# Swapping residues in a nanobody against an Actinomycetes oxidoreductase

The target is an NAD(P)-dependent oxidoreductase from Actinomycetes.

Target sequence: MANGLAKAGVSRLVWVGLASLVATEDGTPLMDTPGYPQEYRGFFLAHAAAVEVFANSELDWVSIAPAGDFEHENPERTGTYRVVPASADSRISYADLALALIDEIDEPRHHQALLGIAPE

Starting nanobody, numbered sequentially along the chain: QVQLQESGGGLEQPGGSLRLSCATSGVTGGILFMGWYRQAPGKQRELVATFIGGDSTYYADFVEGRFTISRDNAKNTVYLQMNGLRPEDTAVYYCHAQIGGRGSGEMRRYWGQGTQVTVSS

The two are predicted to dock like this:
């Protein structure tokens, strides 16, 4: 997969990632914190492994995830975002996360990194 | 500053064994990935084995049970035990980590300098 993307001339990969893989305030991945639900850990691990296979050192990639979850109630766009540690209480609208995606496509600032995003 | 330093590479015969070590320093936060990539001449760097999160492991299919990743947290060192070596395992082996800092929303990627493994036919 990664070889095929490079051969096709794809040089920048930006995708919506999982909050479970992003570091919390103390730097621990959210999925490894005490009390985090383990029901979906197999899915998180499979996703992480696939990312490592696809996002090798030859691609310029970045993962952009909600720091917690998407806001589903009245998902109002604020027009802002910032990179923050993962937190179960954090919420972001789809529209605000999309700003981060667009920014990283148009003007790459982060490279081979997983980011947690929340509104300012 | 995070630093990764590999050691343990060398020349071996087919069927032989080597143990690679990667000492880490400067880590202030949590580790999502910690493991090994390799790069043979003319090929892309490819994942060999890695820890994911606290205690889960992933091995590339070509490992075929021959390599084992382990770690000693007291020494801040991760190891790759390589058994049943084949000429196709000849490559530079790189220690690799994806690490978050305290207070950061960013998990960054780090590489060591590489250690050569050569398996003569």
């Amino acid at each position: 997969m990664a070889n095929g993307l490079a051969k096709a001339g794809v040089s920048r990969l930006v995708w919506v990632g999982l909050a479970s893989l992003v570091a919390t305030e103390d730097g621990t991945p959210l999925m490894d914190t005490p009390g985090y639900p383990q029901e979906y850990r197999g899915f998180f691990l499979a996703h992480a492994a696939a990312v490592e296979v696809f996002a090798n050192s030859e691609l310029d990639w970045v993962s952009i995830a909600p720091a917690g979850d998407f806001e589903h109630e009245n998902p109002e766009r604020t027009g802002t975002y910032r990179v923050v540690p993962a937190s179960a209480d954090s919420r972001i609208s789809y529209a605000d996360l999309a700003l981060a995606l667009i920014d990283e496509i148009d003007e790459p600032r982060h490279h081979q990194a997983l980011l947690g995003i929340a509104p300012e | 500053q995070v630093q990764l330093q590999e050691s343990g590479g060398g020349l071996e015969q087919p069927g032989g064994s080597l143990r690679l070590s990667c000492a880490t320093s400067g880590v202030t936060g949590g580790i999502l990935f910690m493991g090994w990539y390799r790069q043979a001449p003319g090929k892309q760097r490819e994942l060999v084995a890695t820890f994911i999160g606290g205690d889960s492991t992933y091995y590339a299919d070509f490992v075929e049970g021959r390599f084992t990743i382990s770690r000693d947290n007291a020494k801040n060192t991760v190891y790759l035990q390589m058994n049943g070596l084949r000429p196709e395992d000849t490559a530079v082996y790189y220690c690799h980590a994806q690490i978050g800092g305290r207070g950061s929303g960013e998990m960054r990627r780090y590489w060591g300098q590489g250690t050569q493994v050569t398996v003569s036919s």

All structures and binding changes here are computed predictions, unconfirmed by measurement.

Step 1. Problem: What does p.Ile52Leu/p.Met107Phe do in the binder's CDR2 and CDR3 loops? Solution: Predicted affinity falls sharply. Ile52 rests on target helix residues Leu45, Ala48 and Ala49, while Met107 meets target Val22, Ala23 and Leu114. The variant has no reliable pose, so neither swap can be singled out. The starting nanobody remains the working design.

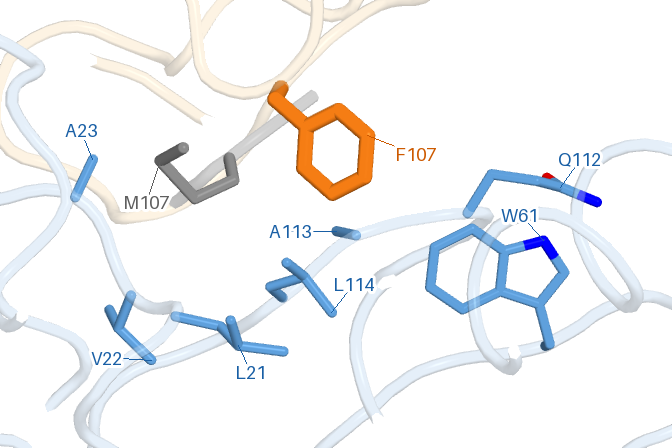
The p.Met107Phe swap near target Val22, Ala23 and Leu114, with the old side chain gray, the new one orange and target residues blue. Throughout, dashed lines are the polar contacts of just the one model drawn; only those that persist from model to model count as bonds in the text.

Step 2. Problem: How does p.Arg109Asn fare in CDR3? Solution: It is predicted to impair binding and is dropped. Arg109 forms a salt bridge with target Glu52 and a hydrogen bond to the backbone of target Ala55. The new contacts are uncertain, but short, neutral asparagine cannot supply that charge pairing.

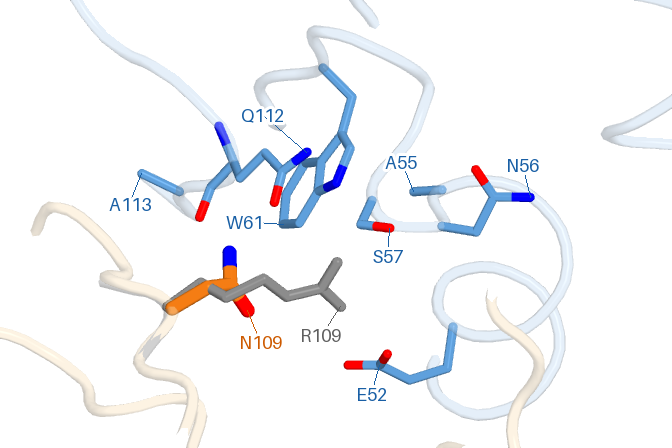
The p.Arg109Asn swap, overlaid on the earlier pose, near target Glu52 and Ala55.

Step 3. Problem: What follows from p.Gly105Val, also in CDR3? Solution: The modelled interface deteriorates badly, so glycine stays. Gly105 shares a backbone hydrogen bond with target Gly116. The variant cannot be placed with confidence, and branched valine may obstruct this close approach of the two chains.

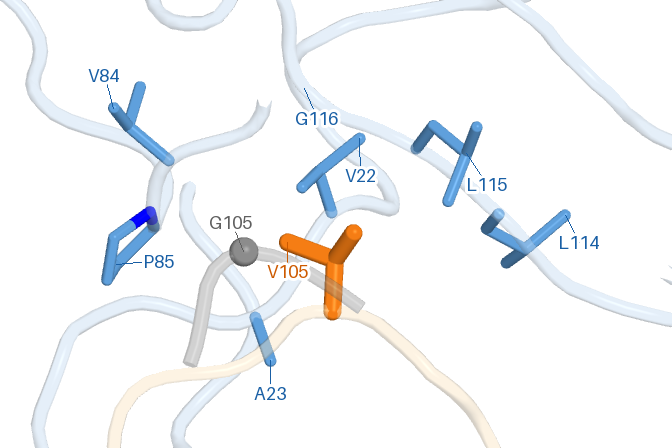
The p.Gly105Val swap beside target Pro85, Leu115 and Gly116.

Step 4. Problem: What about the CDR3 pair p.Ser104Ala/p.Gly105Lys? Solution: Predicted affinity falls steeply, and neither swap is kept. Ser104 only grazes target Pro85, whereas Gly105 pairs with the target strand. Long, charged lysine is the likelier culprit, though the swaps come together and yield no dependable pose.

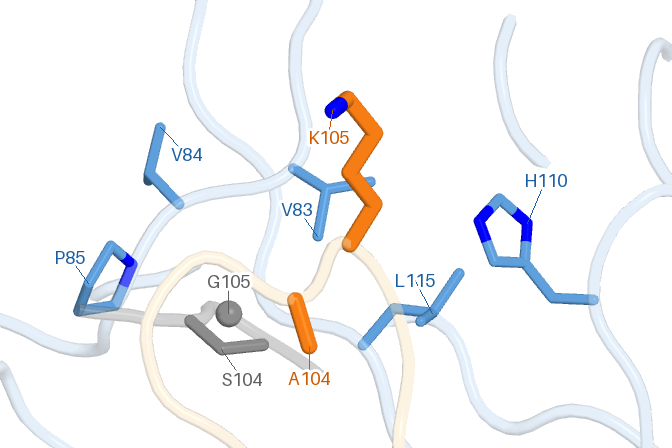
The p.Ser104Ala/p.Gly105Lys pair, overlaid on the earlier pose, near target Val83, Pro85 and Leu115.

Step 5. Problem: How does CDR1 respond to p.Gly29Ser? Solution: The swap is predicted to impair binding severely and is discarded. Gly29 merely brushes target Asp26 and Gly27, and serine's placement is unresolved, so contacts do not explain the loss. The loop may need a backbone shape that glycine adopts more easily.

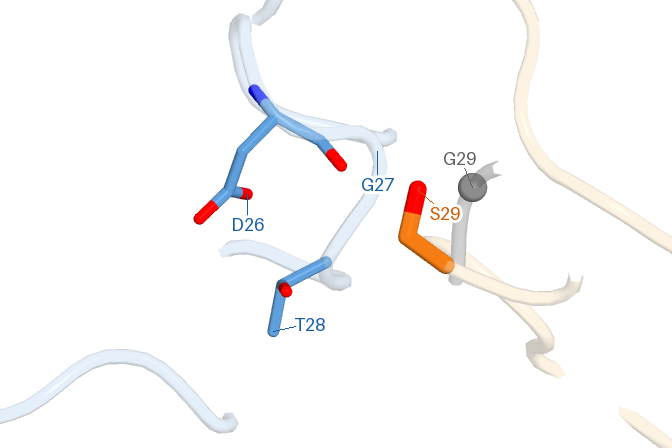
The p.Gly29Ser swap, overlaid on the earlier pose, beside target Asp26, Gly27 and Thr28.

Step 6. Problem: What happens with p.Tyr58Ile/p.Met107Phe in CDR2 and CDR3? Solution: Predicted affinity rises, making this the working design. Ile58 touches target Ala49, as tyrosine did. Phe107 keeps methionine's contacts, including the backbone bond to target Leu114, and adds target Leu21, Gly27 and Pro29. Its ring plausibly covers this nonpolar patch more fully, but it also appears in step 1 and cannot take sole credit. Elsewhere, binder Arg102 gains a salt bridge to target Asp26, and binder Arg109 a backbone bond to target Gln112. Binder Gln44 loses its hydrogen bonds to the target, and binder Leu32 leaves target Leu21.

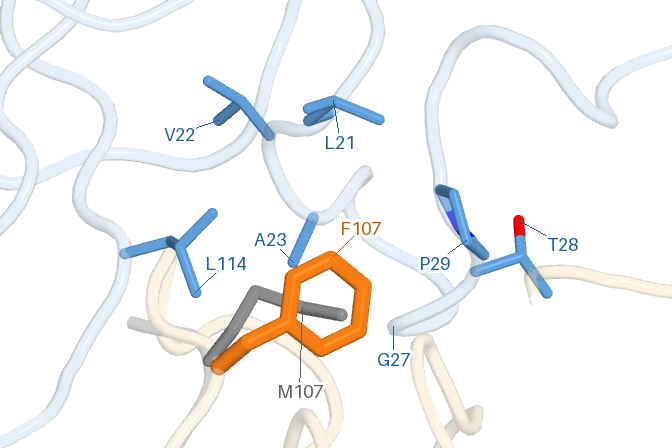
The p.Met107Phe swap among target Leu21, Gly27, Pro29 and Leu114.

Step 7. Problem: Where does p.Met34Ile/p.Gly105Pro, in CDR1 and CDR3, lead? Solution: The modelled interface deteriorates greatly, and both swaps are dropped. Binder position 34 makes no lasting contact either way. Pro105 leans on target Val83 and Pro85, but the bond to target Gly116 disappears, perhaps because proline is rigid and lacks a backbone NH. Binder Leu32, Phe33 and Tyr37 also lose contacts.

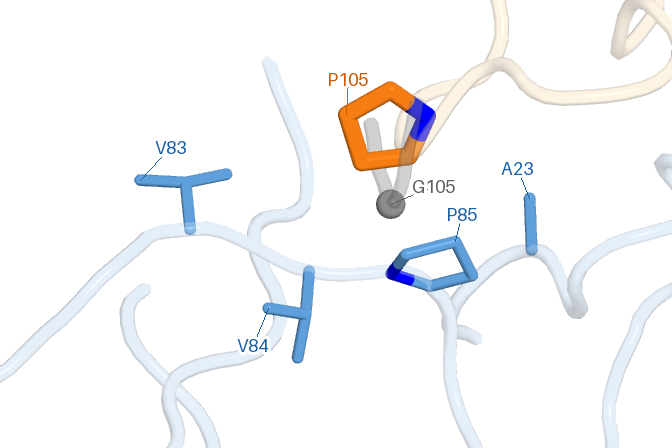
The p.Gly105Pro swap near target Val83, Val84 and Pro85.

Step 8. Problem: What comes of p.Ile52Leu/p.Gly103Ala in CDR2 and CDR3? Solution: The pair is predicted to improve binding and joins the working design. Leu52 keeps target Ala48 and Ala49 but leaves Leu45, while Ala103 preserves the backbone bond to target Glu25. Binder Tyr37, Thr50 and Phe107 gain contacts with target Ala55, Glu52 and Thr28, respectively, suggesting that the interface resettles. Neither swap is isolated. Both swaps from step 1 are now present, so their effect appears to depend on the surrounding sequence.

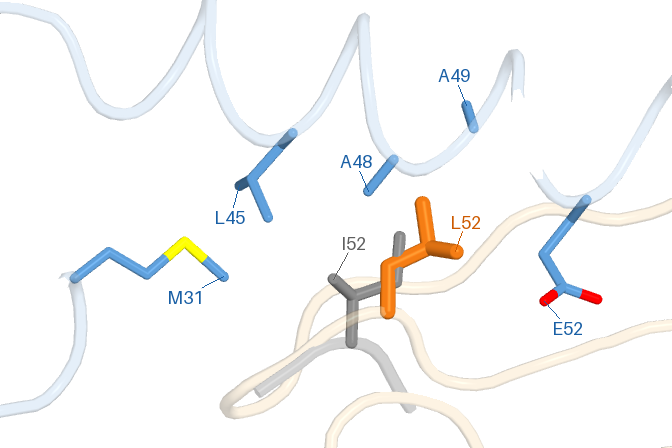
The p.Ile52Leu swap beside target Leu45, Ala48 and Ala49.

Step 9. Problem: How does p.Gly105Ser affect CDR3? Solution: Predicted affinity falls a long way, so glycine remains. No trustworthy pose shows whether the bond to target Gly116 survives. Since small, polar serine fares like valine, this position probably needs glycine's minimal size or backbone freedom.

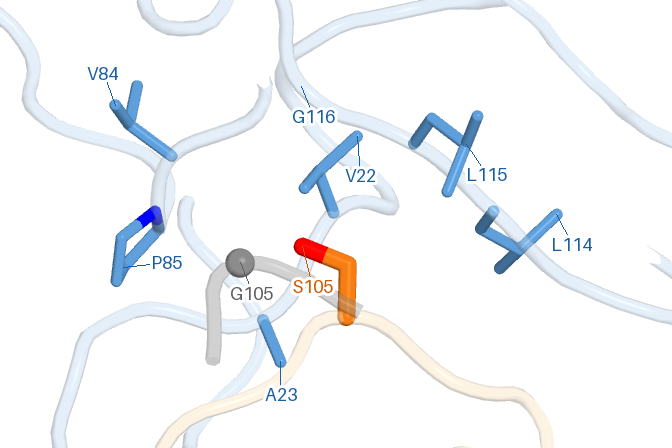
The p.Gly105Ser swap near target Pro85, Leu115 and Gly116.

Step 10. Problem: And p.Gly100Gln, earlier in that loop? Solution: It is predicted to impair binding strongly and is set aside. Gly100 scarcely reaches target Gly27, and the variant's position is uncertain, so contacts offer little explanation. Glutamine might crowd or reshape the loop.

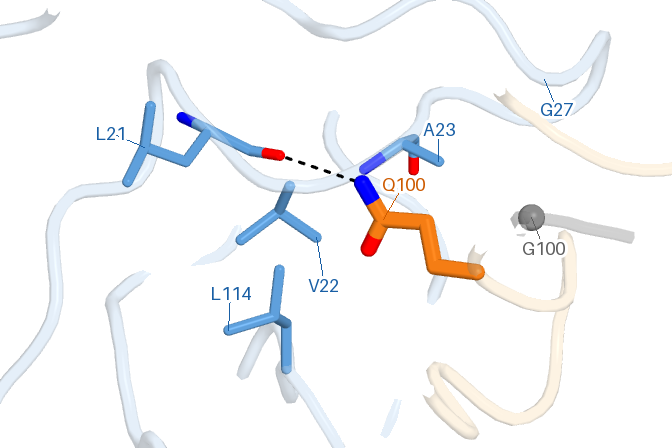
The p.Gly100Gln swap near target Leu21, Gly27 and Leu114.

Step 11. Problem: What does p.Leu52Asp/p.Ile58Arg do in CDR2? Solution: The modelled interface deteriorates severely, leaving the working design unchanged. Leu52 and Ile58 together cover target Ala48 and Ala49. No convincing pose emerges, plausibly because alanines offer charged groups nothing in return for shedding water.

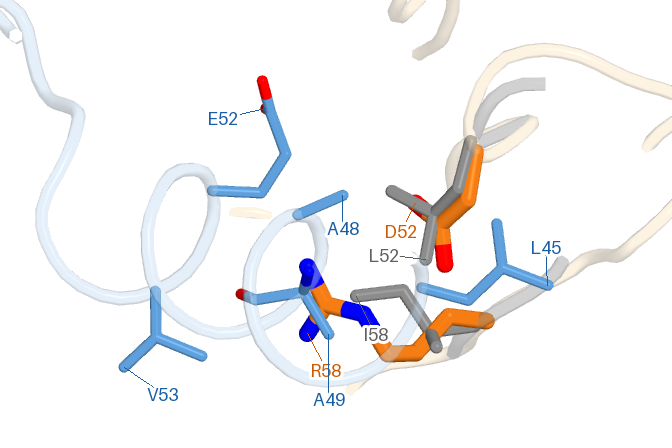
The p.Leu52Asp/p.Ile58Arg pair, overlaid on the earlier pose, by target Ala48 and Ala49.

Step 12. Problem: How does the CDR3 pair p.Gln98Leu/p.Phe107Val compare? Solution: A large fall in predicted affinity rules it out. Gln98 lies against target Trp61 and Leu114 and hydrogen bonds to the backbone of target Gln112. Leucine's side chain cannot make that bond and only skims target Val51 and Ala55. Val107 retains target Val22, Ala23 and Leu114 but loses Leu21 and Gly27 through Pro29. Either loss could contribute.

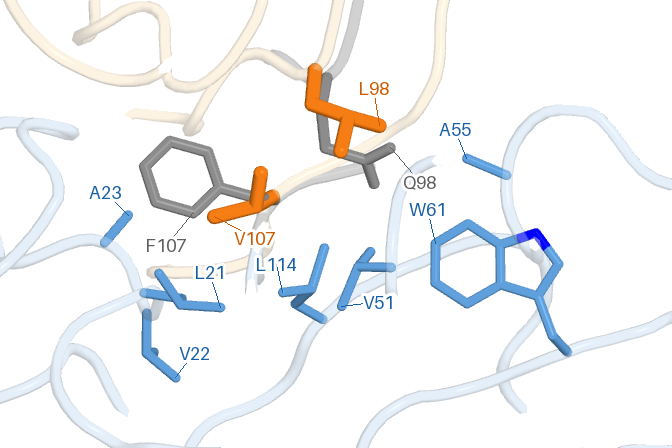
The p.Gln98Leu/p.Phe107Val pair among target Val22, Ala55, Trp61 and Leu114.

Step 13. Problem: What about p.Leu52Met/p.Phe107Glu in CDR2 and CDR3? Solution: Together they are predicted to impair binding heavily, and neither is kept. The new contacts are unresolved. Methionine remains nonpolar, suiting the target's helix alanines, so suspicion falls more on glutamate, which would bring charge to the patch around target Leu21 and Leu114.

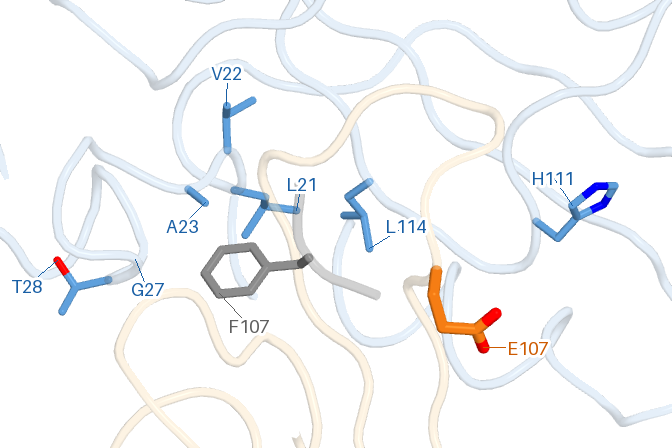
The p.Phe107Glu swap, overlaid on the earlier pose, near target Leu21, Val22 and Leu114.

Step 14. Problem: How does CDR2 take p.Thr50Trp/p.Gly53Ile? Solution: The modelled interface deteriorates sharply, and the pair is discarded. Thr50 sits against target Glu52, while Gly53 hardly meets target Arg41. Both swaps add considerable bulk, so crowding is possible, though there is no reliable pose to confirm it.

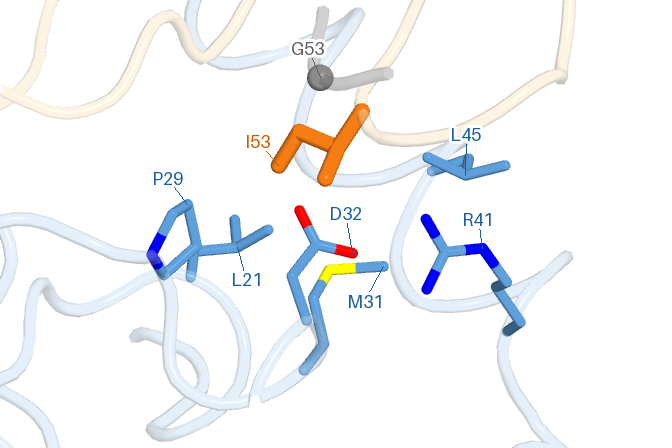
The p.Gly53Ile swap near target Asp32, Arg41 and Leu45.

Step 15. Problem: What results from p.Gly29Asp/p.Gly54Asp in CDR1 and CDR2? Solution: Predicted affinity falls markedly, so both glycines stay. Gly29 lightly touches target Asp26 and Gly27, and Gly54 target Asp32 and Arg41. The variant's placement is uncertain. Each new aspartate could repel a target aspartate, although step 5 suggests that losing Gly29 may be enough.

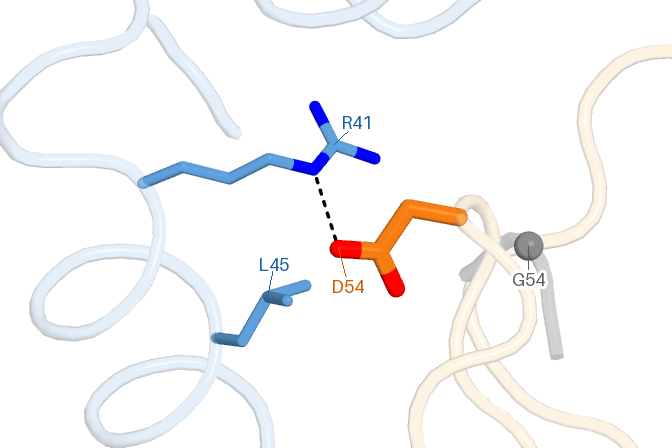
The p.Gly54Asp swap near target Arg41 and Leu45.

Step 16. Problem: What is the effect of p.Arg109Tyr in CDR3? Solution: It is predicted to impair binding greatly, and arginine stays. Arg109 now pairs with target Glu52 by charge and with target Gln112 through the backbone. Tyrosine, like asparagine, gives no dependable pose, suggesting that the positive charge matters.

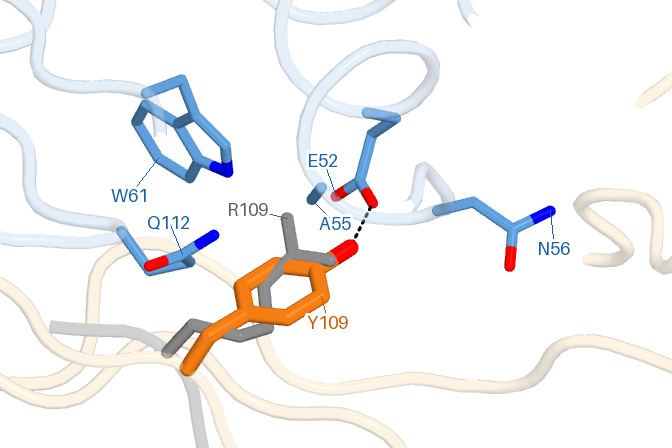
The p.Arg109Tyr swap beside target Glu52, Trp61 and Gln112.

Step 17. Problem: How does p.Gly54Arg fare in CDR2? Solution: The modelled interface improves, and the swap enters the working design. Where glycine made only glancing contact, Arg54 lies against target Asp32, forming a salt bridge and hydrogen bonds. Binder Asp55 also gains a salt bridge with target Arg41. These gains apparently outweigh Arg54's closeness to that same positive residue and the loss of the Thr50 and Phe107 contacts the binder gained in step 8.

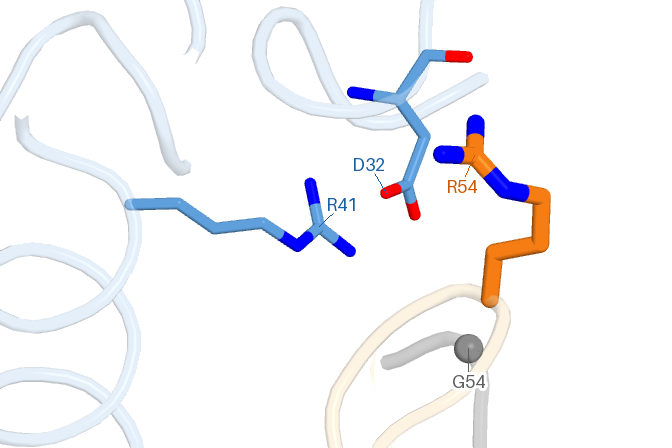
The p.Gly54Arg swap beside target Asp32 and Arg41.

The best design overall carries p.Ile52Leu/p.Gly54Arg/p.Tyr58Ile/p.Gly103Ala/p.Met107Phe, and its predicted affinity is far above the starting nanobody's, with a confidently modelled interface.

Final sequence: QVQLQESGGGLEQPGGSLRLSCATSGVTGGILFMGWYRQAPGKQRELVATFLGRDSTIYADFVEGRFTISRDNAKNTVYLQMNGLRPEDTAVYYCHAQIGGRASGEFRRYWGQGTQVTVSS

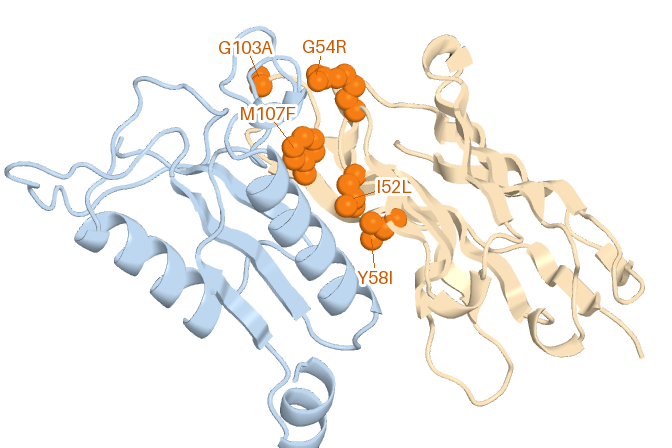
The final complex, with the target pale blue, the binder pale orange and side chains that differ from the start as orange spheres.

Against this target, the predictions favor nonpolar side chains on two patches. Binder Phe107 spans target Leu21 to Ala23, Pro29 and Leu114, while binder Leu52 and Ile58 meet target Ala49 on the helix. These swaps are supported only in combination. Around the patches, the predictions favor complementary charges: binder Arg54 with target Asp32, binder Asp55 with target Arg41, and binder Arg109 with target Glu52. The favored design also keeps hydrogen bonds from binder Tyr37 and Gln98, and backbone pairing at binder positions 30, 103, 105, 107 and 109.

In the binder, the predictions argue against replacing Gly29, Gly100 or especially Gly105, and against neutral residues at 109. Less directly, paired swaps warn against charge on the nonpolar patches, added bulk at 50 and 53, and a smaller side chain at 107 combined with a nonpolar one at 98.